# A nanobody against the KEOPS subunit Pcc1

The target was Pcc1 from *Sulfuracidifex metallicus*, a subunit of the tRNA-modifying KEOPS complex.

Target sequence: MNAKVNVKLSNIEGKNAELLYGAIRQEEIDKDLVTLELEGNSLSIKICACSYTKTRAILNSYILWLYTILQSLEEVEKNDREITP

Starting nanobody: EVQLQASGGGFVQPGGSLRLSCAASGATFSNYAMGWFRQAPGKEREFVSAIAILGITIHYYADSVKGRFTISRDNSKNTVYLQMNSLRAEDTATYYCAWGTPFDILDNPEYWGQGTQVTVSS

Computed backbone of the complex, before any changes:
């Protein structure tokens, strides 16, 4: 029996939702089990696997990966020696 | 130790709406998750929905409830709500609030509240 879970990551700043979508789409990981959609500043992930345990494992891997990317992007923007003129 | 108080269950006709609330007391971390599971008689408990904070806000929905249920959080970050619209007989169950981390909320949350009954019947 397949377990289906839908996840929406919200309040993603600036264009980071597009960057995350592009980065994840390049990966071939579980493409027959995972559907990604970009919805404005939100990223939606639909996972359908053969068991709830596998669905959880796949989803948690994506969430950890996304969190890591977002933290890295935030650090880059924070350390930007930016030009404010 | 986290304590969870769930409320808002009741009787409703098919197509109706209910709003469940779950208030947490105790320690709260900046990265956490709260959510809802349900269990109908004779069935295993199943995940319904959750909201997690991990730098950003993450909303989780079982496919069976996506589009009908909306999970949200109050400004104090201690209370989550489950707005249940377009209710069906299949949604009849005891609903349990749960608290954990973004990585364990789907199947092994650390703390559970007592159930609140939702009955959808003609």
């Amino acid at each position: 029996m397949n377990a289906k879970v839908n996840v929406k990551l919200s309040n993603i700043e600036g264009k980071n939702a597009e960057l995350l979508y592009g980065a994840i789409r390049q990966e071939e990981i579980d493409k027959d089990l995972v559907t990604l959609e970009l919805e404005g500043n939100s990223l939606s992930i639909k996972i359908c696997a053969c068991s709830y345990t596998k669905t959880r494992a796949i989803l948690n891997s994506y969430i950890l990966w996304l969190y890591t990317i977002l933290q890295s992007l935030e650090e880059v923007e924070k350390n930007d020696r930016e030009i404010t003129p | 130790e986290v304590q969870l108080q769930a409320s808002g269950g009741g009787f409703v006709q098919p197509g109706g709406s209910l709003r469940l609330s779950c208030a947490a007391s105790g320690a709260t971390f900046s990265n956490y998750a709260m959510g809802w599971f349900r269990q109908a008689p004779g069935k295993e408990r199943e995940f319904v929905s959750a909201i997690a904070i991990l730098g950003i806000t993450i909303h989780y929905y079982a496919d069976s409830v996506k589009g009908r249920f909306t999970i949200s959080r109050d400004n104090s970050k201690n209370t989550v709500y489950l707005q249940m619209n377009s209710l069906r007989a299949e949604d009849t169950a005891t609903y349990y609030c749960a608290w954990g981390t973004p990585f364990d909320i789907l199947d092994n949350p650390e703390y559970w509240g007592q159930g609140t009954q939702v009955t959808v019947s003609s």

Residues are numbered sequentially along each chain, without an antibody numbering scheme. All structures and binding effects described here came from computation, not experiment.

The starting design lay along a target strand and its neighboring helix. Binder residues Thr57, His59, Tyr61 and Asp63, running from CDR2 into the framework, formed backbone hydrogen bonds with the target's Ser10, Lys8, Asn6 and Lys4, respectively. The binder's Ile56, Ile58 and Tyr60 rested on nonpolar side chains of both strand and helix, while its Leu54 met the target's Tyr67. From CDR3, Phe103, Leu106 and Asp107 covered the helix between target residues Arg56 and Leu64.

Each candidate was made by mutating the template, meaning the best nanobody so far, and was compared with it.

## 1. Thr57 to Ile and Asp104 to Asn

The candidate bearing Thr57 to Ile and Asp104 to Asn outperformed the starting design in predicted binding. Ile57 kept the backbone bond to the target's Ser10 and added packing against its Asn11. Position 104, in CDR3, made no lasting contact before or after. The extra packing may have helped, but the mutations were not separated. Both were carried forward.

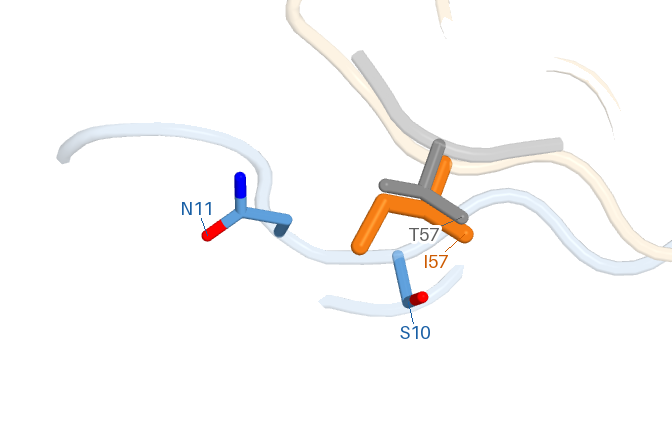
Thr57 to Ile beside Ser10 and Asn11, with the old side chain gray, the new one orange and target residues blue. Throughout, dashed lines are the polar contacts of just the one model drawn; some don't hold up in repeat predictions, and the text doesn't count them.

## 2. Ile57 to Leu

If Ile57 were changed to Leu, binding would probably be unaffected. Leucine preserved both the backbone bond to the target's Ser10 and the contact with its Asn11, suggesting that side-chain branching mattered little here. The template kept Ile57.

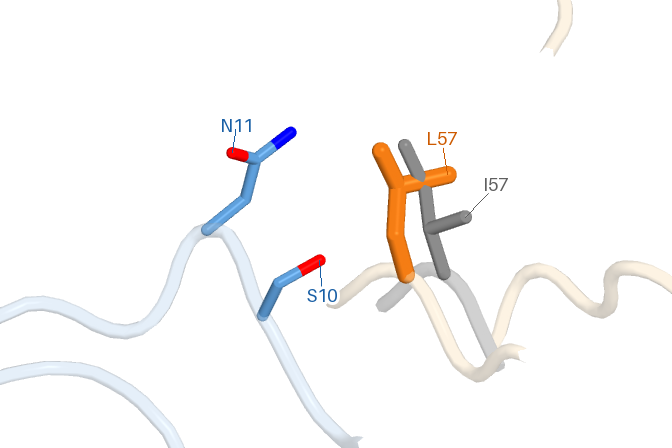
Ile57 to Leu beside the target's Ser10 and Asn11.

## 3. Ile56 to Pro

With Ile56 changed to Pro, the candidate was predicted to fall far short of the template. Isoleucine had nestled against the target's Leu9, Ile12 and Leu70, whereas the mutant could not be placed reliably. Proline has little reach and constrains the backbone, so it may have disturbed both this packing and the adjacent strand pairing. It was discarded.

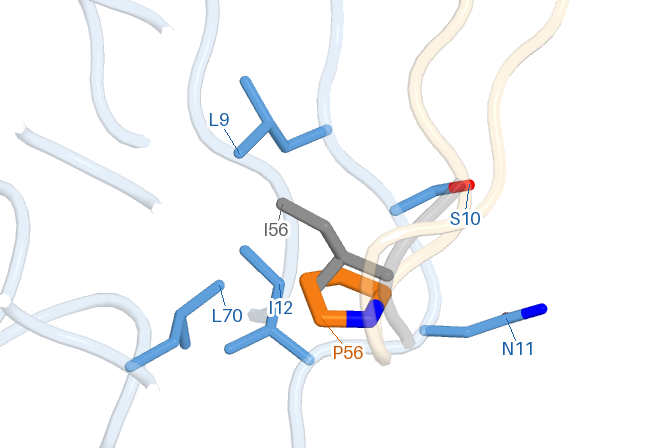
Ile56 to Pro near the target's Leu9, Ile12 and Leu70.

## 4. Leu106 to Arg

Leu106 to Arg pushed predicted binding sharply downward. This CDR3 leucine had lain against the target's Arg56 and Leu59, with a backbone hydrogen bond to the former. No dependable binding arrangement emerged for the mutant. A positive charge probably suited neither the neighboring arginine nor the nonpolar surface, and Leu106 stayed.

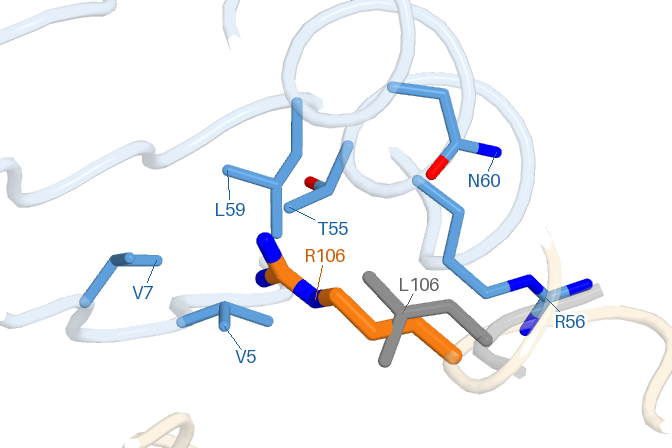
Leu106 to Arg, superimposed on the template's pose, near the target's Arg56 and Leu59.

## 5. Ile58 to Phe and Leu106 to Ser

Two mutations were made, Ile58 to Phe and Leu106 to Ser, and the predicted outcome was a steep decline. Ile58 had bridged the target's Leu9 and Ile63, but the mutant's position on the target was too uncertain to assign contacts. The ring may have crowded that space, serine may have left the target's Leu59 poorly covered, or both. Neither mutation was kept.

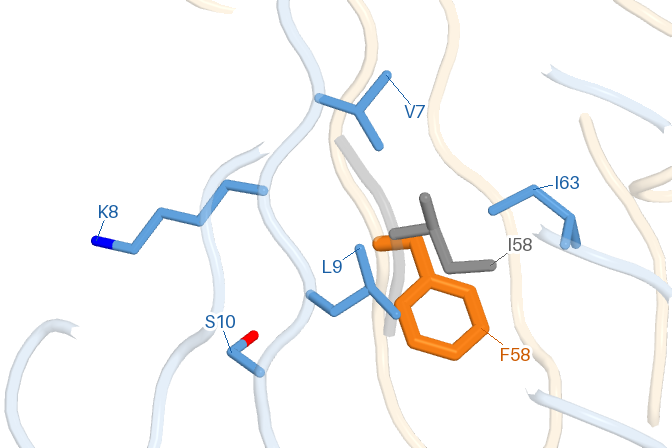
Ile58 to Phe, superimposed on the template's pose, near the target's Leu9 and Ile63.

## 6. Ile58 to Val

Ile58 to Val rendered the candidate much less potent in predicted binding. Valine, one carbon shorter, still touched the target's Leu9 but no longer its Ile63, which the binder's Tyr60 now contacted. A salt bridge from the binder's Asp63 to the target's Lys46 also disappeared. Looser packing is plausible, although these small changes hardly explain so large a loss. Ile58 was retained.

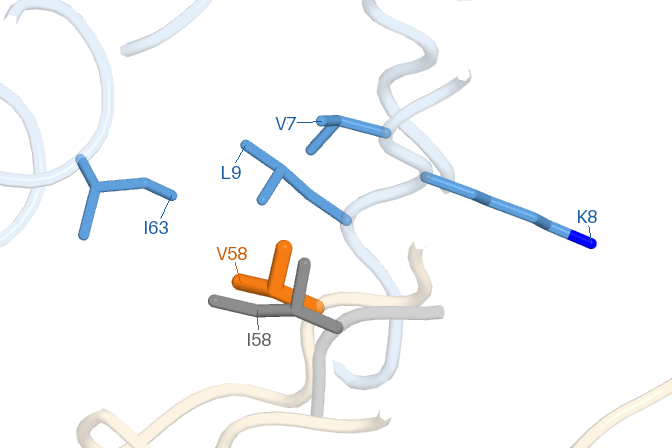
Ile58 to Val near the target's Leu9 and Ile63.

## 7. Leu54 to Met and Phe103 to Met

The candidate bearing Leu54 to Met and Phe103 to Met was predicted to perform like the template. Met54 extended leucine's contact with the target's Tyr67 to its Ile63 and Leu66. Met103 held the target's Ile63 and Leu64 but gave up Tyr67. Gains and losses among these flexible, nonpolar side chains may have balanced. The template was unchanged.

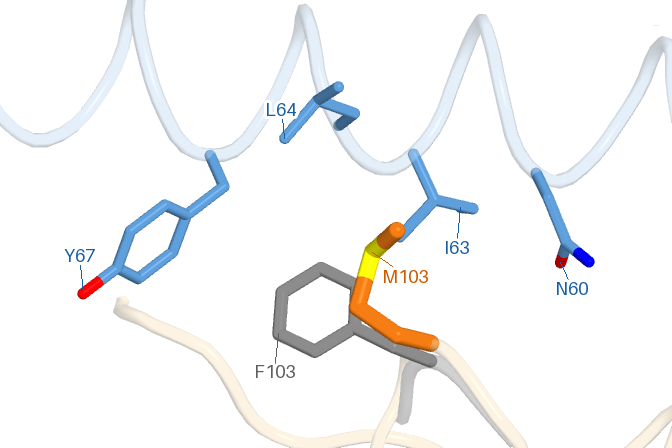
Phe103 to Met near the target's Asn60, Ile63, Leu64 and Tyr67.

## 8. Leu54 to Ile

If Leu54 were changed to Ile, binding would probably be compromised. Isoleucine kept the target's Tyr67 and added its Leu70, while the binder's Ile57 lost touch with the target's Asn11. Branching closer to the backbone may have shifted CDR2, but the contacts gave no clear cause. Leu54 remained.

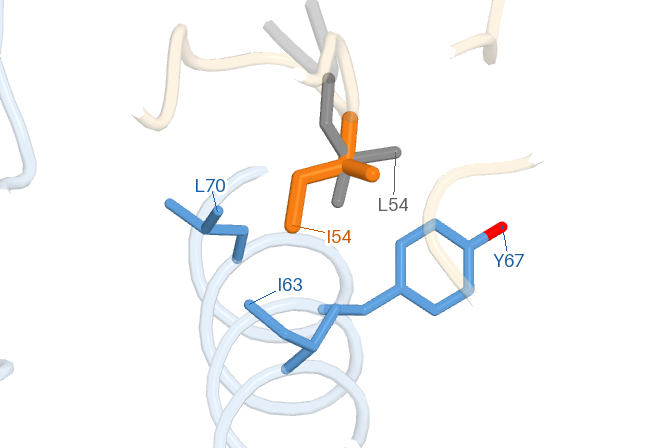
Leu54 to Ile near the target's Ile63, Tyr67 and Leu70.

## 9. Gly55 to Lys and Asp107 to Gly

With Gly55 changed to Lys and Asp107 to Gly, the candidate was predicted to outbind the template. Position 55 exchanged a backbone bond to the target's Asn11 for packing on its Tyr67 and a salt bridge with its Glu74. Gly107 surrendered aspartate's salt bridge to the target's Arg56 and hydrogen bond to its Asn60. Meanwhile, the backbones of the binder's Phe103 and Leu106 gained bonds to the target's Asn60 and Tyr52, respectively.

Either the new charge pair or a resettled CDR3 could have contributed. Both mutations entered the template.

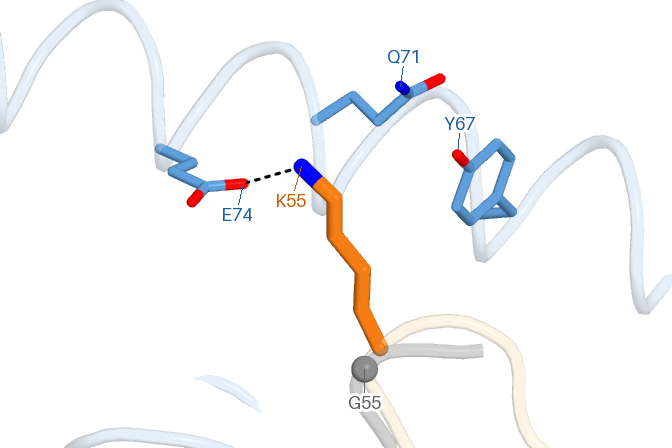
Gly55 to Lys near the target's Tyr67, Gln71 and Glu74.

## 10. Ile56 to Phe

Ile56 to Phe pushed predicted binding upward. The ring kept the target's Leu9 and Leu70, released its Ile12, and reached its Ile63, Leu66 and Tyr67. The binder's Lys55 also settled against the target's Leu70. The larger nonpolar side chain apparently filled the groove between strand and helix more completely. This candidate became the template.

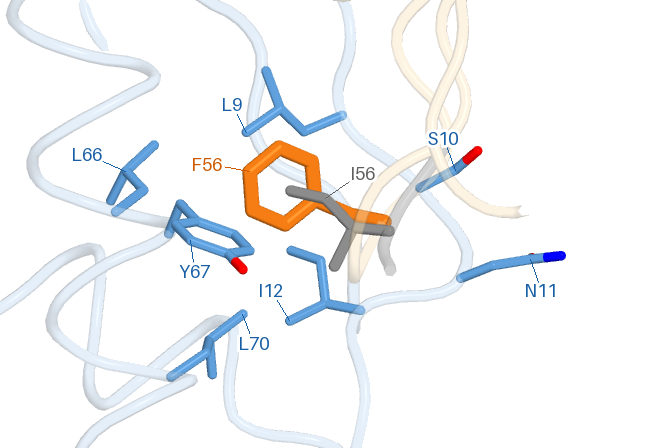
Ile56 to Phe among the target's Leu9, Ile12, Leu66, Tyr67 and Leu70.

## 11. Ile57 to Thr

Ile57 was returned to Thr, and the predicted outcome was no appreciable change. The backbone bond to the target's Ser10 persisted, and a hydrogen bond to its Asn11 replaced packing. In this template, either kind of contact seemed to serve, which cautions against crediting Ile57 alone for the first candidate's gain. Ile57 stayed.

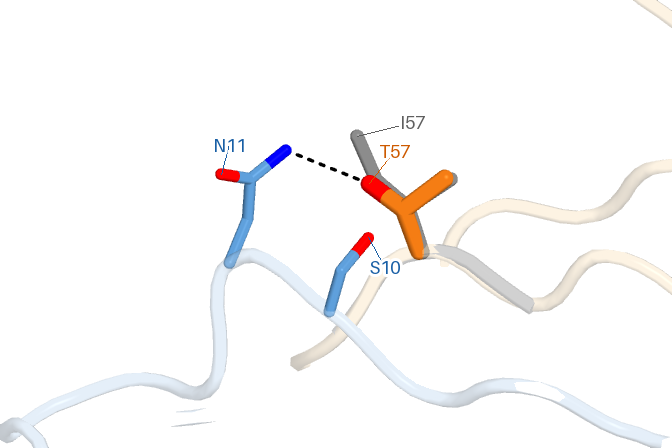
Ile57 to Thr beside the target's Ser10 and Asn11.

## 12. Ile57 to Thr and Phe103 to Leu

Ile57 to Thr with Phe103 to Leu rendered the candidate far less potent in predicted binding. Thr57 behaved as it had alone, pointing to Leu103 as the likely cause. Leucine stayed by the target's Asn60 but lost its Ile63 and Leu64, and the binder's Phe56 lost part of its helix packing. Leucine probably lacked the reach of phenylalanine or methionine. The pair was rejected.

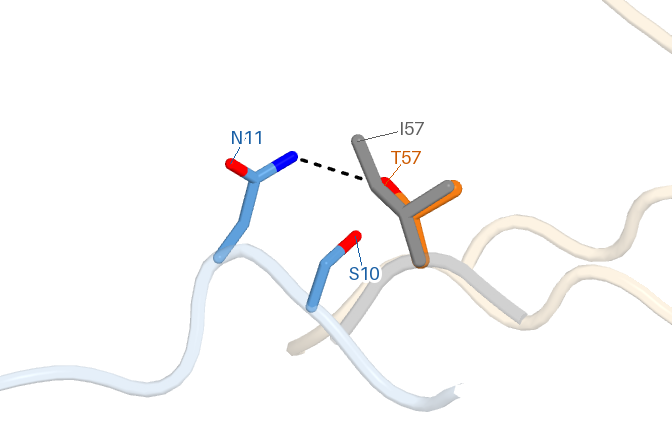
Ile57 to Thr, one of the two mutations, beside the target's Ser10 and Asn11.

## 13. Lys55 to His and Phe103 to Val

The candidate bearing Lys55 to His and Phe103 to Val greatly underperformed the template in predicted binding. His55 hydrogen-bonded to the target's Glu74 but lacked lysine's salt bridge and its contacts with target residues Tyr67, Leu70 and Gln71. Val103 touched the target's Asn60 and Ile63 but missed its Leu64. Either shorter side chain could have been responsible, and neither was adopted.

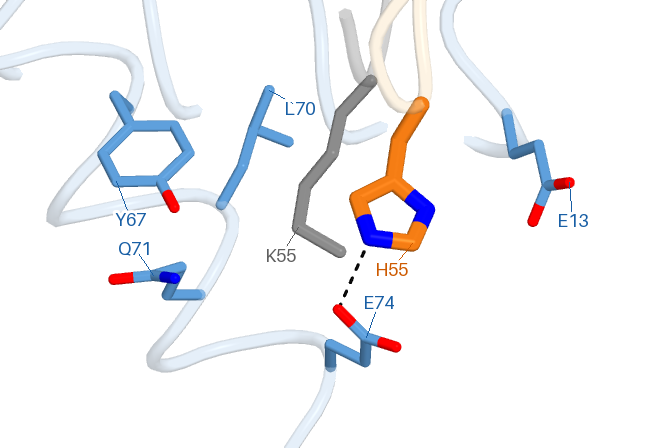
Lys55 to His near the target's Tyr67, Leu70, Gln71 and Glu74.

## 14. Phe56 to Tyr and Ile57 to Tyr

If Phe56 and Ile57 were both changed to Tyr, binding would probably suffer. Tyr56 kept the target's Leu70 but otherwise left the groove, meeting its Ile12 and hydrogen-bonding to its Asn16. Tyr57 only grazed the strand and lost the backbone bond to the target's Ser10. The hydroxyl at 56 may have favored polar surroundings, or the bulk at 57 may have disrupted pairing. The template stood.

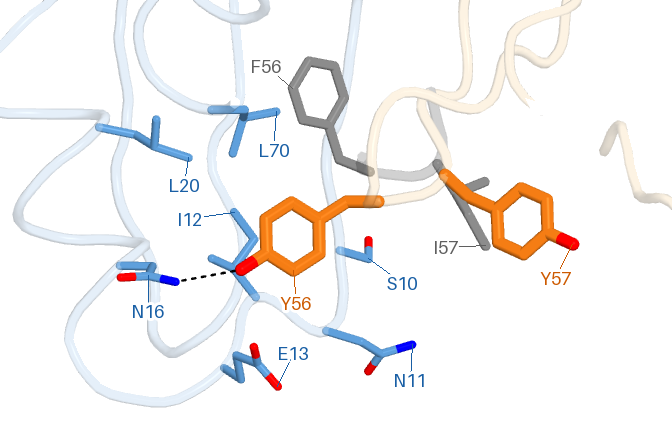
Phe56 to Tyr and Ile57 to Tyr near the target's Ser10, Ile12, Asn16 and Leu70.

## 15. His59 to Asp

With His59 changed to Asp, the candidate appeared to match the template in predicted binding. Both residues paired with the target's Lys8 through the backbone, and the new negative charge formed no salt bridge with it. The main chain evidently mattered more than the side chain. His59 was kept.

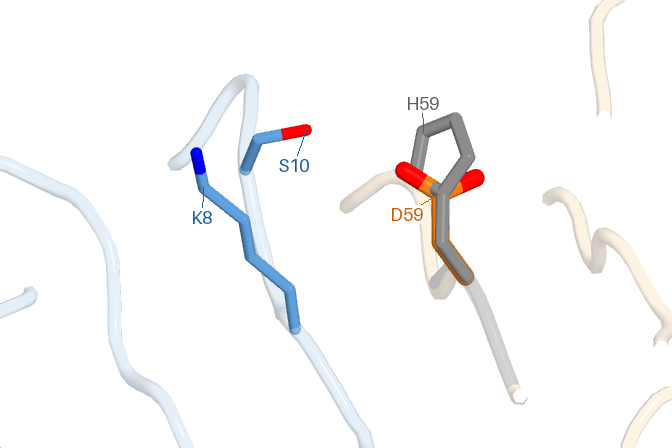
His59 to Asp beside the target's Lys8 and Ser10.

## 16. Phe56 to Ser and Pro102 to Glu

Phe56 to Ser with Pro102 to Glu pushed predicted binding far downward. Ser56 touched only the target's Ile12, abandoning the ring's groove contacts. In CDR3, Pro102 had merely brushed the target's Asn60, whereas Glu102 lay against its nonpolar Ile63. An emptied groove and a poorly placed charge were both plausible causes, and neither mutation was retained.

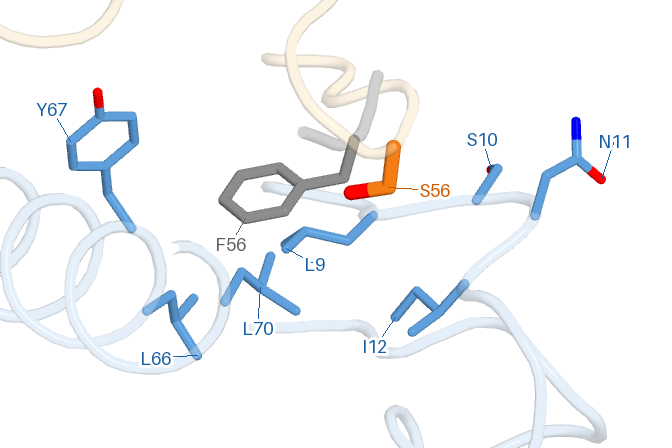
Phe56 to Ser near the target's Leu9, Ile12, Leu66, Tyr67 and Leu70.

## The resulting design and what the target favors

Candidate 10 was the best overall, carrying Gly55 to Lys, Ile56 to Phe, Thr57 to Ile, Asp104 to Asn and Asp107 to Gly. Its interface was modelled with confidence, and its predicted binding far exceeded that of the starting design.

Final nanobody: EVQLQASGGGFVQPGGSLRLSCAASGATFSNYAMGWFRQAPGKEREFVSAIAILKFIIHYYADSVKGRFTISRDNSKNTVYLQMNSLRAEDTATYYCAWGTPFNILGNPEYWGQGTQVTVSS

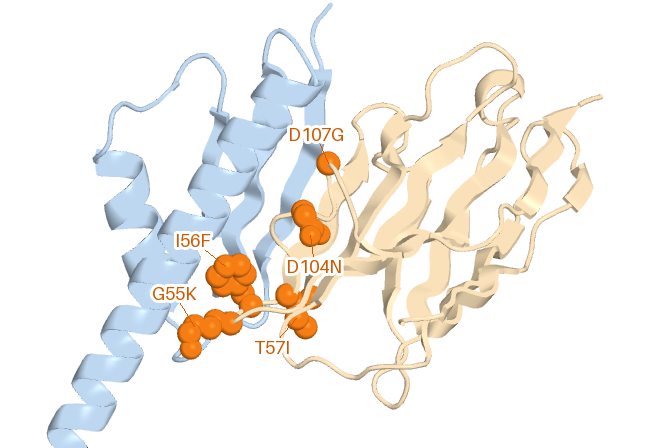
The final complex, with the target pale blue, the binder pale orange and side chains differing from the start as orange spheres.

The predictions favored a binder that paired with the target's strand through the backbones of positions 57, 59, 61 and 63. Side chains there had some freedom, with Ile, Leu or Thr serving at 57 and His or Asp at 59.

The nonpolar surface beside that strand was more selective. It favored Phe at binder position 56, Ile at 58 and Leu at 54. On the helix, the preferred designs had Leu at binder position 106 and a long nonpolar residue at 103, either Phe or, alongside Met54, Met. Lys55, introduced together with Gly107, supplied a charge partner for the target's Glu74.

The predictions argued against Pro at 56, Val at 58, Ile at 54, Arg at 106 and shorter side chains at 103. Polar residues at 56, seen only in double mutants, also warranted caution.